Target, a DUF971 domain-containing protein from the Bacteroidota/Chlorobiota group: MEPIEIKRVDNDKLFIKWLDGLSSTVTLKDLRDNCPCASCQGEQVGFKKFEPVKLEVHNPAKYELKSIEPVGNYAIRIIWGDGHDTGIYSFEHLRFVMEKFAIK

Starting binder, a nanobody (numbered sequentially, not by an antibody scheme): QVQLQESGGGLVQAGGSLRLSCAASGSDAYIASSDWDRQAPGKQRELVATIYGDGSTTYADSVKGRFTISRDNAKNTVYLQMNSLKPEDTAVYYCNAWIHIGRDHLRMYWGQGTQVTVSS

Predicted complex (target, then binder):
């Protein structure tokens, strides 16, 4: 299923309208926490290398949306405010995240 | 308000060439990626060519080597150069595009179509 419109709403959410007429909104935090790239996927699956995280560096730009670009006919790339751009969200993955975390 | 306008269609003899244009109108909007589809009467719509944001292209097997998709970002326009045209290329050709309305807003637009007729 394909999106036909994708936009930031408020400062912290992404709105997607889908070809089948569904509209969904998800927080940018949930979208970032479900980034499909290899390093983020490792953190999500629980096989992450345990680092001493007592010295956490909070980068508020991590959840800021800088831009969205189409990738082929199957995905979007999200460029985050901290420069992370390796997350290519297939439309299937994006739909899954929207269905699981939608604020509707 | 953004619109896609196709032009350049018409009647041409087999073996001839046409260049289709697809221009996005609207201030502060630009084409992120685009494709050309075609539909002959009574047939399903088929993808002909795609140009992506990074400039890479793909083509349907039926047009490969004969058609070339390209873009001019300064004119906010995508082109389809069609060479060695055959009667089976006869169709309405549609330009479709993802348009940036801002860096955090993408929307798909569909053109109204331009007729290409190839006579034998």
């Amino acid at each position: 299923m394909e999106p036909i419109e994708i936009k930031r709403v408020d400062n912290d959410k992404l709105f997607i309208k889908w070809l089948d007429g569904l509209s969904s909104t998800v927080t940018l935090k949930d979208l970032r926490d479900n980034c499909p790239c290899a390093s983020c996927q490792g953190e999500q699956v629980g096989f992450k290398k345990f680092e001493p995280v007592k010295l956490e560096v909070h980068n508020p730009a991590k959840y800021e949306l800088k831009s969205i670009e189409p990738v082929g006919n199957y995905a979007i790339r999200i460029i985050w405010g901290d420069g992370h751009d390796t997350g290519i969200y297939s439309f299937e993955h994006l739909r899954f995240v929207m269905e699981k975390f939608a604020i509707k | 308000q953004v619109q896609l306008q196709e032009s350049g269609g018409g009647l041409v003899q087999a073996g001839g060439s046409l260049r289709l244009s697809c221009a996005a109108s609207g201030s502060d909007a630009y084409i992120a990626s685009s494709d050309w589809d075609r539909q002959a009467p009574g047939k399903q719509r088929e993808l002909v060519a795609t140009i992506y944001g990074d400039g890479s292209t793909t083509y349907a097997d039926s047009v490969k080597g004969r058609f070339t998709i390209s873009r001019d970002n300064a004119k906010n326009t995508v082109y389809l150069q069609m060479n060695s045209l055959k009667p089976e290329d006869t169709a309405v050709y549609y330009c479709n595009a993802w348009i940036h309305i801002g860096r955090d807003h993408l929307r798909m637009y569909w053109g109204q179509g331009t007729q290409v007729t190839v006579s034998s």

The site spans two stretches of the target, Pro3 to Arg8 and Leu65 to Gly72. The binder's CDR3 runs along the first, making backbone hydrogen bonds to target Ile4, Ile6 and Arg8, and also reaches Ile68. All structures and binding outcomes here are computed, and none has been tested experimentally.

## Step 1: S33Y

S33Y in the binder's CDR1 leaves predicted binding about as it is. Ser33 only grazes target Pro70, whereas the tyrosine ring rests on Gly72 and Asn73. The extra contact brings no clear benefit, so serine stays.

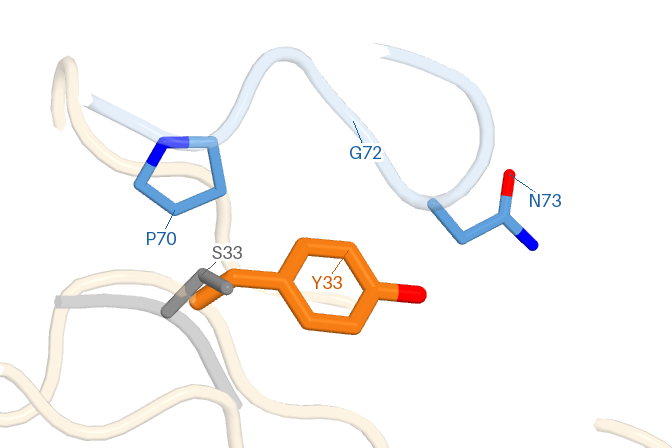
S33Y near target Pro70, Gly72 and Asn73, with the old side chain gray, the new one orange and target residues blue. Each close-up shows one of several predicted models, with close polar atoms joined by dashes; only those that persist from model to model count as bonds in the text.

## Step 2: S33R

Due to S33R, the predicted interaction is undermined. Arg33 reaches target Pro70, Gly72 and Asn73 and hydrogen-bonds to the Gly72 backbone, so contacts don't explain the loss. Perhaps burying a charge without an acidic partner is costly. The edit is dropped.

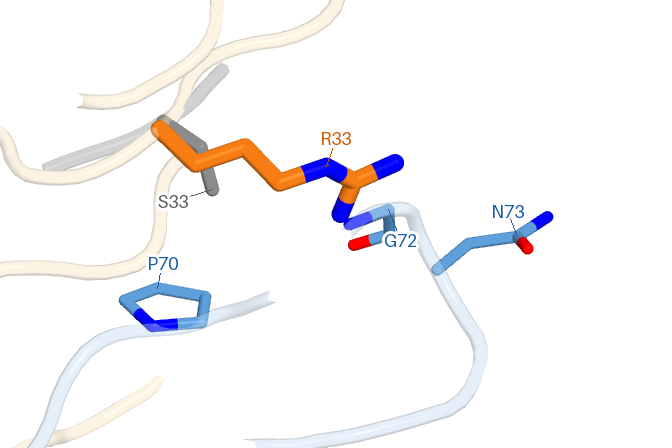
S33R near target Pro70, Gly72 and Asn73.

## Step 3: S33I/W98M/R103S/H105E

Following S33I/W98M/R103S/H105E, predicted binding is greatly reduced, and the set is discarded. Ile33 and Ser103 add contacts, but in CDR3, Met98 loses most of tryptophan's packing on target Pro3, Ile4 and Pro70. Glu105 also replaces a hydrogen bond to target Glu5 with a like charge. Either could be responsible.

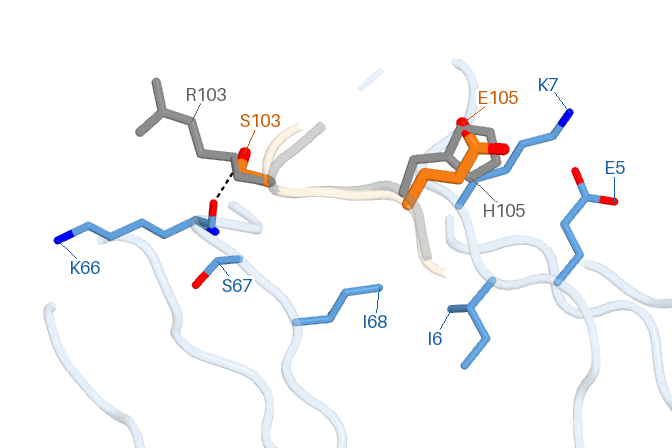
H105E and R103S near target Glu5, Lys7, Lys66 and Ser67.

## Step 4: L106V

L106V in CDR3 strengthens predicted binding, giving a new best design so far. Valine keeps the backbone bond to target Ile6 and the packing on Ile68 and Pro70, but no longer touches Glu69. Binder Trp98 now reaches target Ile6, and binder Asp35 hydrogen-bonds to Asn73, suggesting that the shorter side chain lets the surfaces settle together.

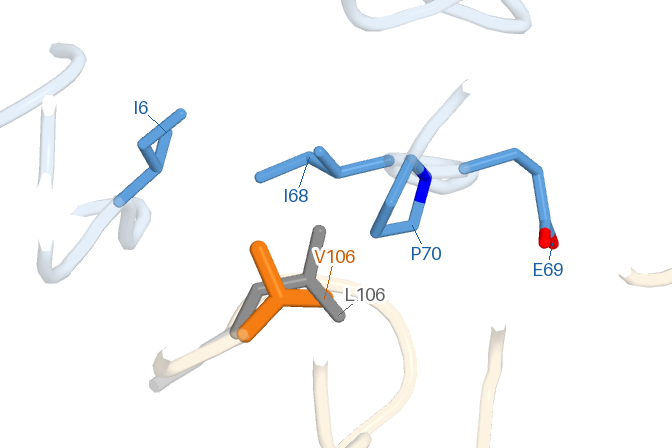
L106V among target Ile6, Ile68, Glu69 and Pro70.

## Step 5: S33N/T50L/W98K/V106D

Due to S33N/T50L/W98K/V106D, the predicted interaction is severely undermined, with no reliable placement of the binder. Ser33 and CDR2's Thr50 were peripheral, while Trp98 and Val106 covered hydrophobic target residues. Putting charges on that patch is the likelier problem. Nothing is kept.

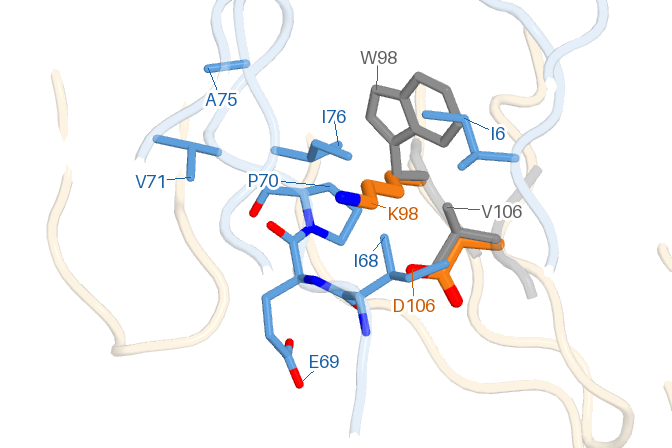
W98K and V106D laid onto the earlier design's pose, near target Ile6, Ile68 and Pro70.

## Step 6: V106G/R107K

Following V106G/R107K, predicted binding falls sharply and the pose becomes uncertain, so both are rejected. Glycine removes the side chain that sat on target Ile68 and Pro70 and probably loosens CDR3. Lysine keeps the charge with which Arg107 paired with target Glu5, making it the less obvious suspect.

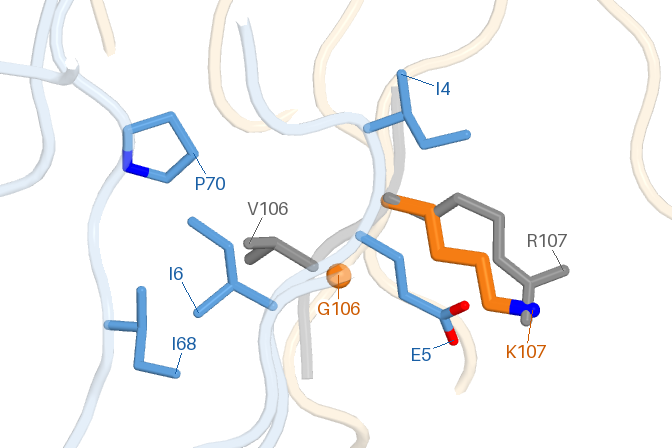
V106G and R107K laid onto the earlier design's pose, near target Glu5, Ile68 and Pro70.

## Step 7: D104N/V106E

D104N/V106E in CDR3 greatly weakens predicted binding, again without a dependable pose. Asparagine lacks the charge behind Asp104's salt bridge to target Arg8, and glutamate brings a charge to valine's hydrophobic seat. The two effects can't be separated, and neither edit stays.

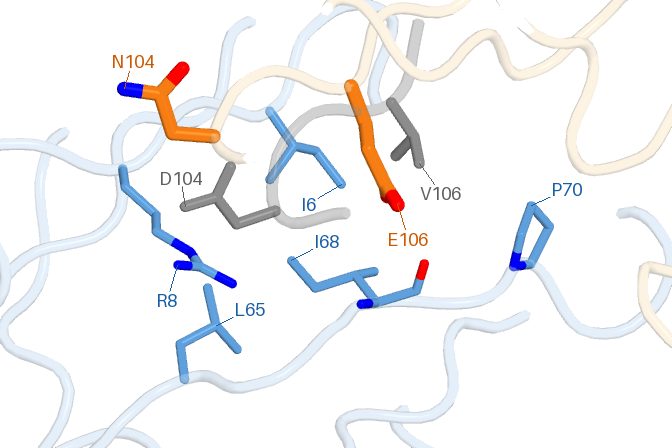
V106E and D104N near target Arg8, Ile68 and Pro70.

## Step 8: Y52D/D104E

With Y52D/D104E, the predicted interaction is essentially undisturbed. Glu104 preserves the salt bridge and backbone bond to target Arg8 and also touches Leu65, so either acid seems to serve. In CDR2, Asp52 trades packing on target Gly72 for a hydrogen bond to its backbone. The pair isn't adopted.

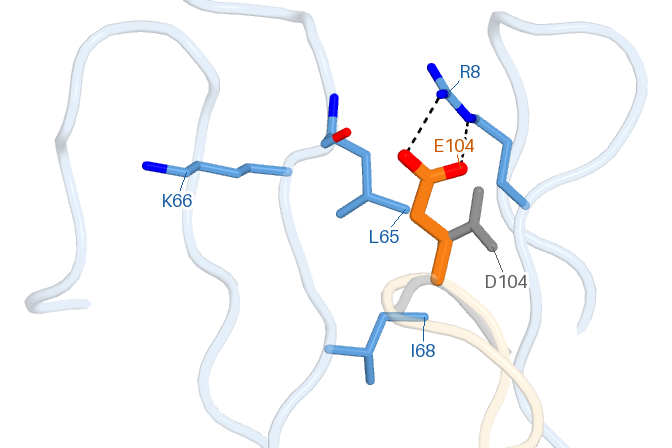
D104E near target Arg8 and Leu65.

## Step 9: R103M/V106I

Following R103M/V106I, predicted binding is about unaltered, and the best design so far stands. Met103 retains the backbone bond to target Ile68 and adds contact with Ser67. Isoleucine, beta-branched like valine, still covers target Ile68 and Pro70 and also touches Ile6.

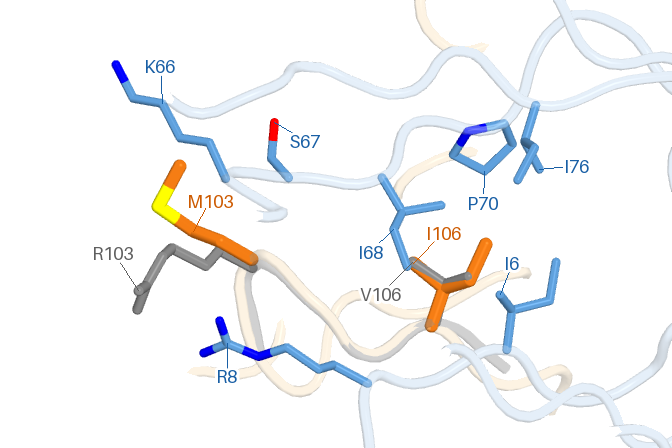
V106I and R103M near target Ile6, Ser67, Ile68 and Pro70.

## Step 10: H100Q/H105T

H100Q/H105T in CDR3 weakens predicted binding by a wide margin and is dropped. Gln100 hydrogen-bonds to the backbone of target Ile68 instead of to Glu69. Thr105 still touches target Lys7 but loses histidine's hydrogen bond and packing with Glu5, plausibly because it is too short.

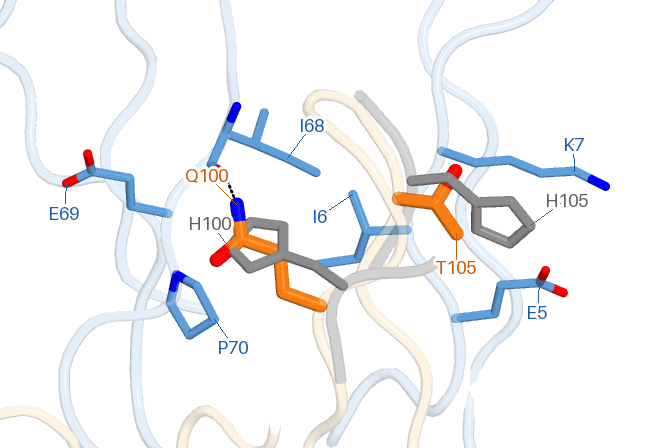
H105T and H100Q near target Glu5, Lys7, Ile68 and Glu69.

## Step 11: A32I/S33W/W98Y/D104Y

Due to A32I/S33W/W98Y/D104Y, the predicted interaction is badly undermined. In CDR1, Ile32 stays on target Pro70 and Trp33 reaches Gly72 and Asn73. Tyr98, however, keeps only Pro70 from tryptophan's broad hydrophobic footprint, and Tyr104 forfeits the salt bridge to target Arg8. Those losses probably outweigh the added packing, and all four edits go.

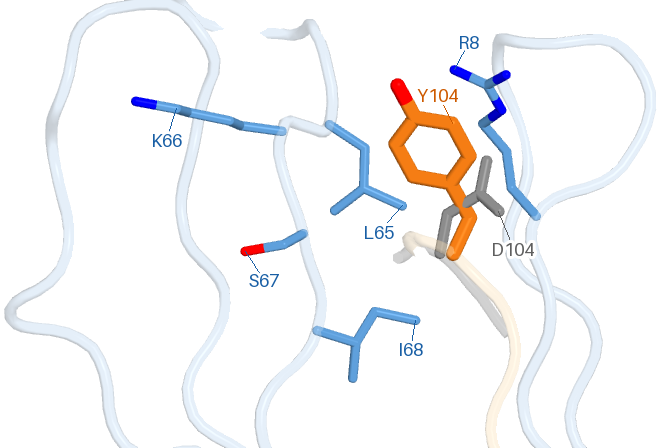
D104Y near target Arg8, Leu65 and Lys66.

## Step 12: R103P

Following R103P, predicted binding is much the same, so arginine stays. The hydrogen bond to target Ile68 survives. Proline has no backbone NH, so this CDR3 position presumably bonds through its carbonyl and needs little from its side chain.

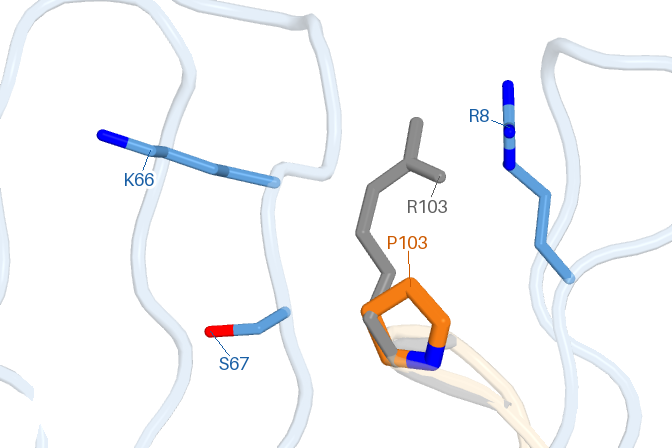
R103P near target Arg8, Lys66 and Ser67.

## Step 13: Y52K/H105E/V106E/M108W

Y52K/H105E/V106E/M108W in the binder drastically weakens predicted binding, leaving no trustworthy pose, and is rejected. It repeats two suspect changes, an acid facing target Glu5 and another on the hydrophobic patch. It also puts a charge by target Gly72 and a bulky ring where Met108 lay on Ile4, so blame can't be assigned.

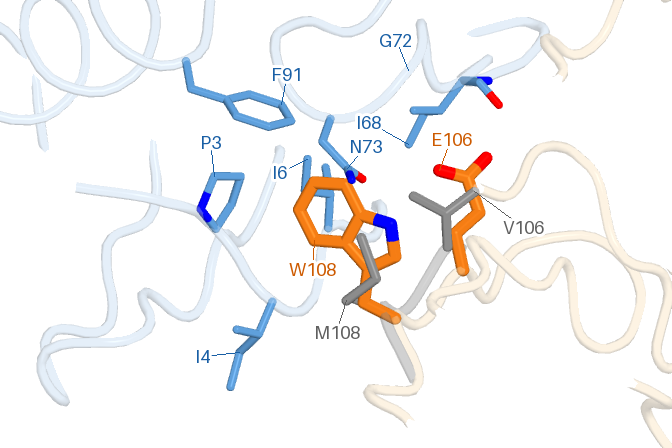
M108W and V106E laid onto the earlier design's pose, near target Ile4, Ile6 and Ile68.

## Step 14: R103P/M108K

Due to R103P/M108K, the predicted interaction is reinforced, and this becomes the best design so far. Proline alone was neutral, which points to Lys108 in CDR3. Lysine keeps methionine's backbone bond and packing with target Ile4, so contacts don't explain the gain, though attraction to the target's nearby Glu2 might.

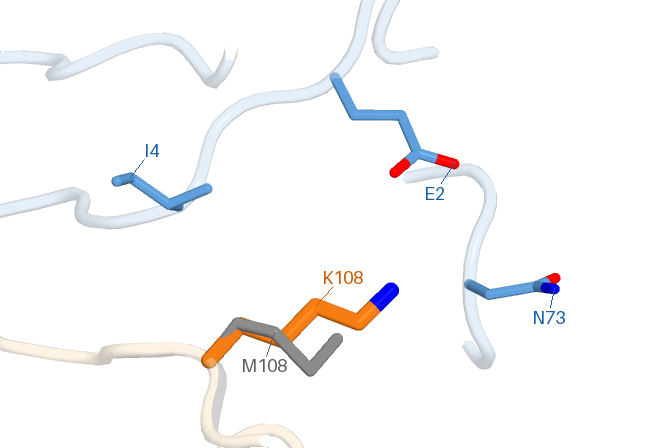
M108K near target Glu2 and Ile4.

## Step 15: H100Q

Following H100Q, predicted binding is roughly unaltered, and histidine is retained. Glutamine gives up contact with target Glu69 for a hydrogen bond to the Ile68 backbone, apparently an even trade. That suggests H105T did the damage in step 10, although the background differs.

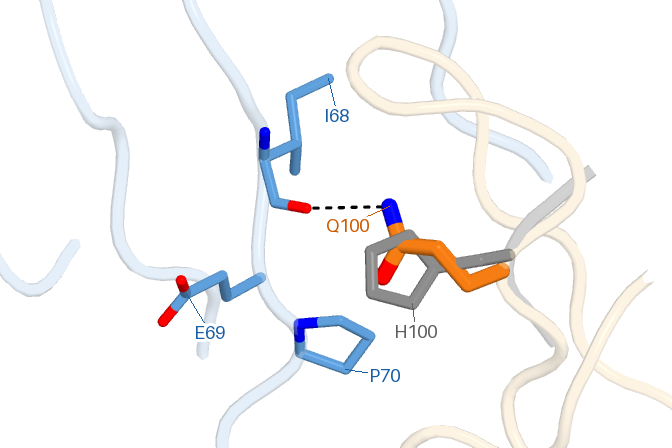
H100Q near target Ile68, Glu69 and Pro70.

## Step 16: S33Q/Y52S/H100Q/I101L

S33Q/Y52S/H100Q/I101L in the binder strengthens predicted binding, and all four enter the best design so far. Gln33 lies against target Gly72 and Asn73, replacing a hydrogen bond serine had formed to Gly72, while Ser52 gives up most of tyrosine's contact. Gln100 again bonds to target Ile68, and CDR3 position 101 has no lasting contact before or after. Gln33 may fit better beside a smaller residue 52, but no single edit can be credited.

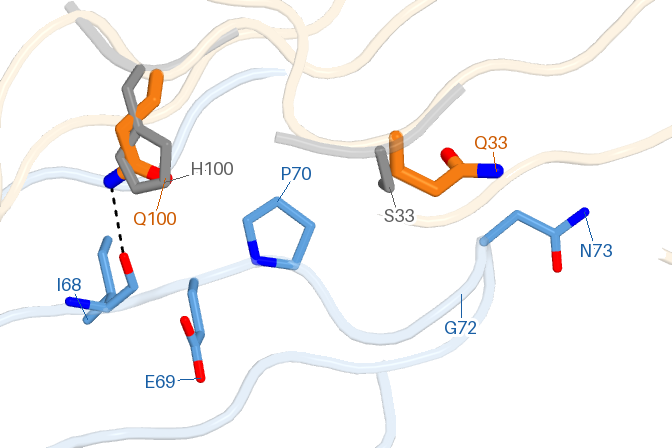
H100Q and S33Q near target Ile68, Glu69, Gly72 and Asn73.

## Step 17: D35N/R107L

Due to D35N/R107L, the predicted interaction is undermined, and both are dropped. In CDR1, Asn35 loses aspartate's hydrogen bond to target Asn73. Leu107 still touches target Glu5 but cannot form arginine's salt bridge. Either lost polar link could matter.

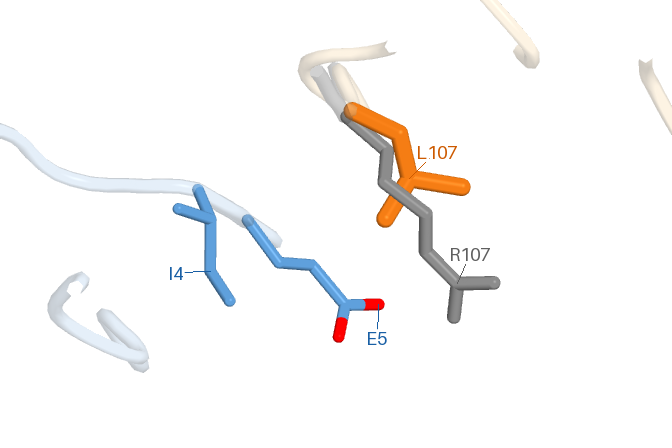
R107L near target Ile4 and Glu5.

## Step 18: P103S/V106L

Following P103S/V106L, predicted binding is reduced, so neither is kept. Ser103 adds a hydrogen bond to the backbone of target Lys66. Leu106 shifts its packing from target Ile6 to Glu69, and binder Asp35 loses its bond to Asn73. This largely reverses step 4, making leucine the likelier cause.

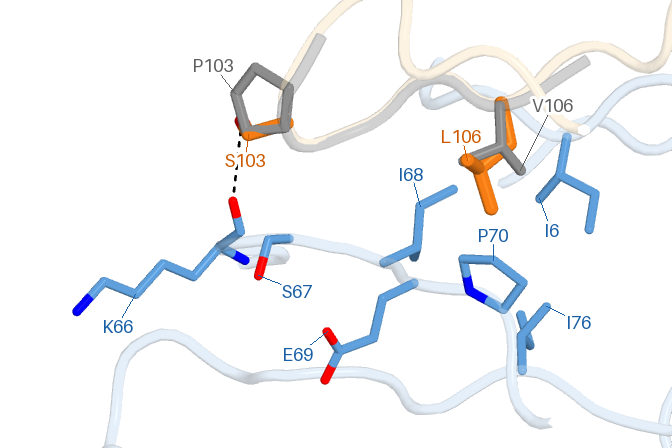
V106L and P103S near target Ile6, Lys66, Ile68 and Glu69.

## Step 19: A32I

A32I in CDR1 weakens predicted binding, and alanine stays. Both side chains sit on target Pro70, but with isoleucine, binder Trp98 loses target Phe91 and binder Lys108 loses Glu2. Gln33 gains hydrogen bonds, yet the extra bulk seems to nudge the binder out of its better fit.

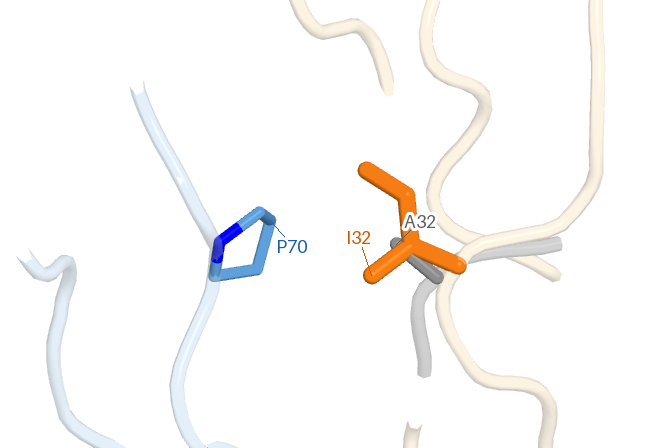
A32I beside target Pro70.

## What the predictions favor

The best design overall comes from step 16 and carries S33Q/Y52S/H100Q/I101L/R103P/L106V/M108K. It has a confidently modelled interface and far better predicted binding than the start.

Final sequence: QVQLQESGGGLVQAGGSLRLSCAASGSDAYIAQSDWDRQAPGKQRELVATISGDGSTTYADSVKGRFTISRDNAKNTVYLQMNSLKPEDTAVYYCNAWIQLGPDHVRKYWGQGTQVTVSS

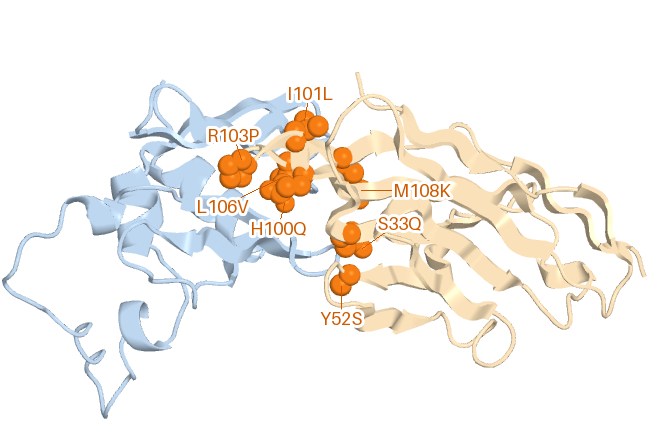
The final complex, with the target pale blue, the binder pale orange and side chains that differ from the start as orange spheres.

The predictions favor a CDR3 whose backbone pairs with target Ile4, Ile6, Arg8 and Ile68, anchored by two hydrophobic side chains. Trp98 covers target Pro3, Ile4, Pro70 and Phe91, while a beta-branched residue at 106, valine or perhaps isoleucine, fits against Ile6, Ile68 and Pro70.

Around that core, the models favor complementary polar groups: an acid at 104 for target Arg8, His105 and Arg107 for Glu5, Asp35 for Asn73, and Lys108, which forms a salt bridge with Glu2 in the final model. Positions 52, 100 and 103 appear more forgiving.

The changes to avoid are extra bulk at 32, arginine at 33, and leucine, glycine or an acid at 106. Replacing Trp98 or His105, or removing the charge at 104, also looks risky, though much of this evidence comes from combined edits.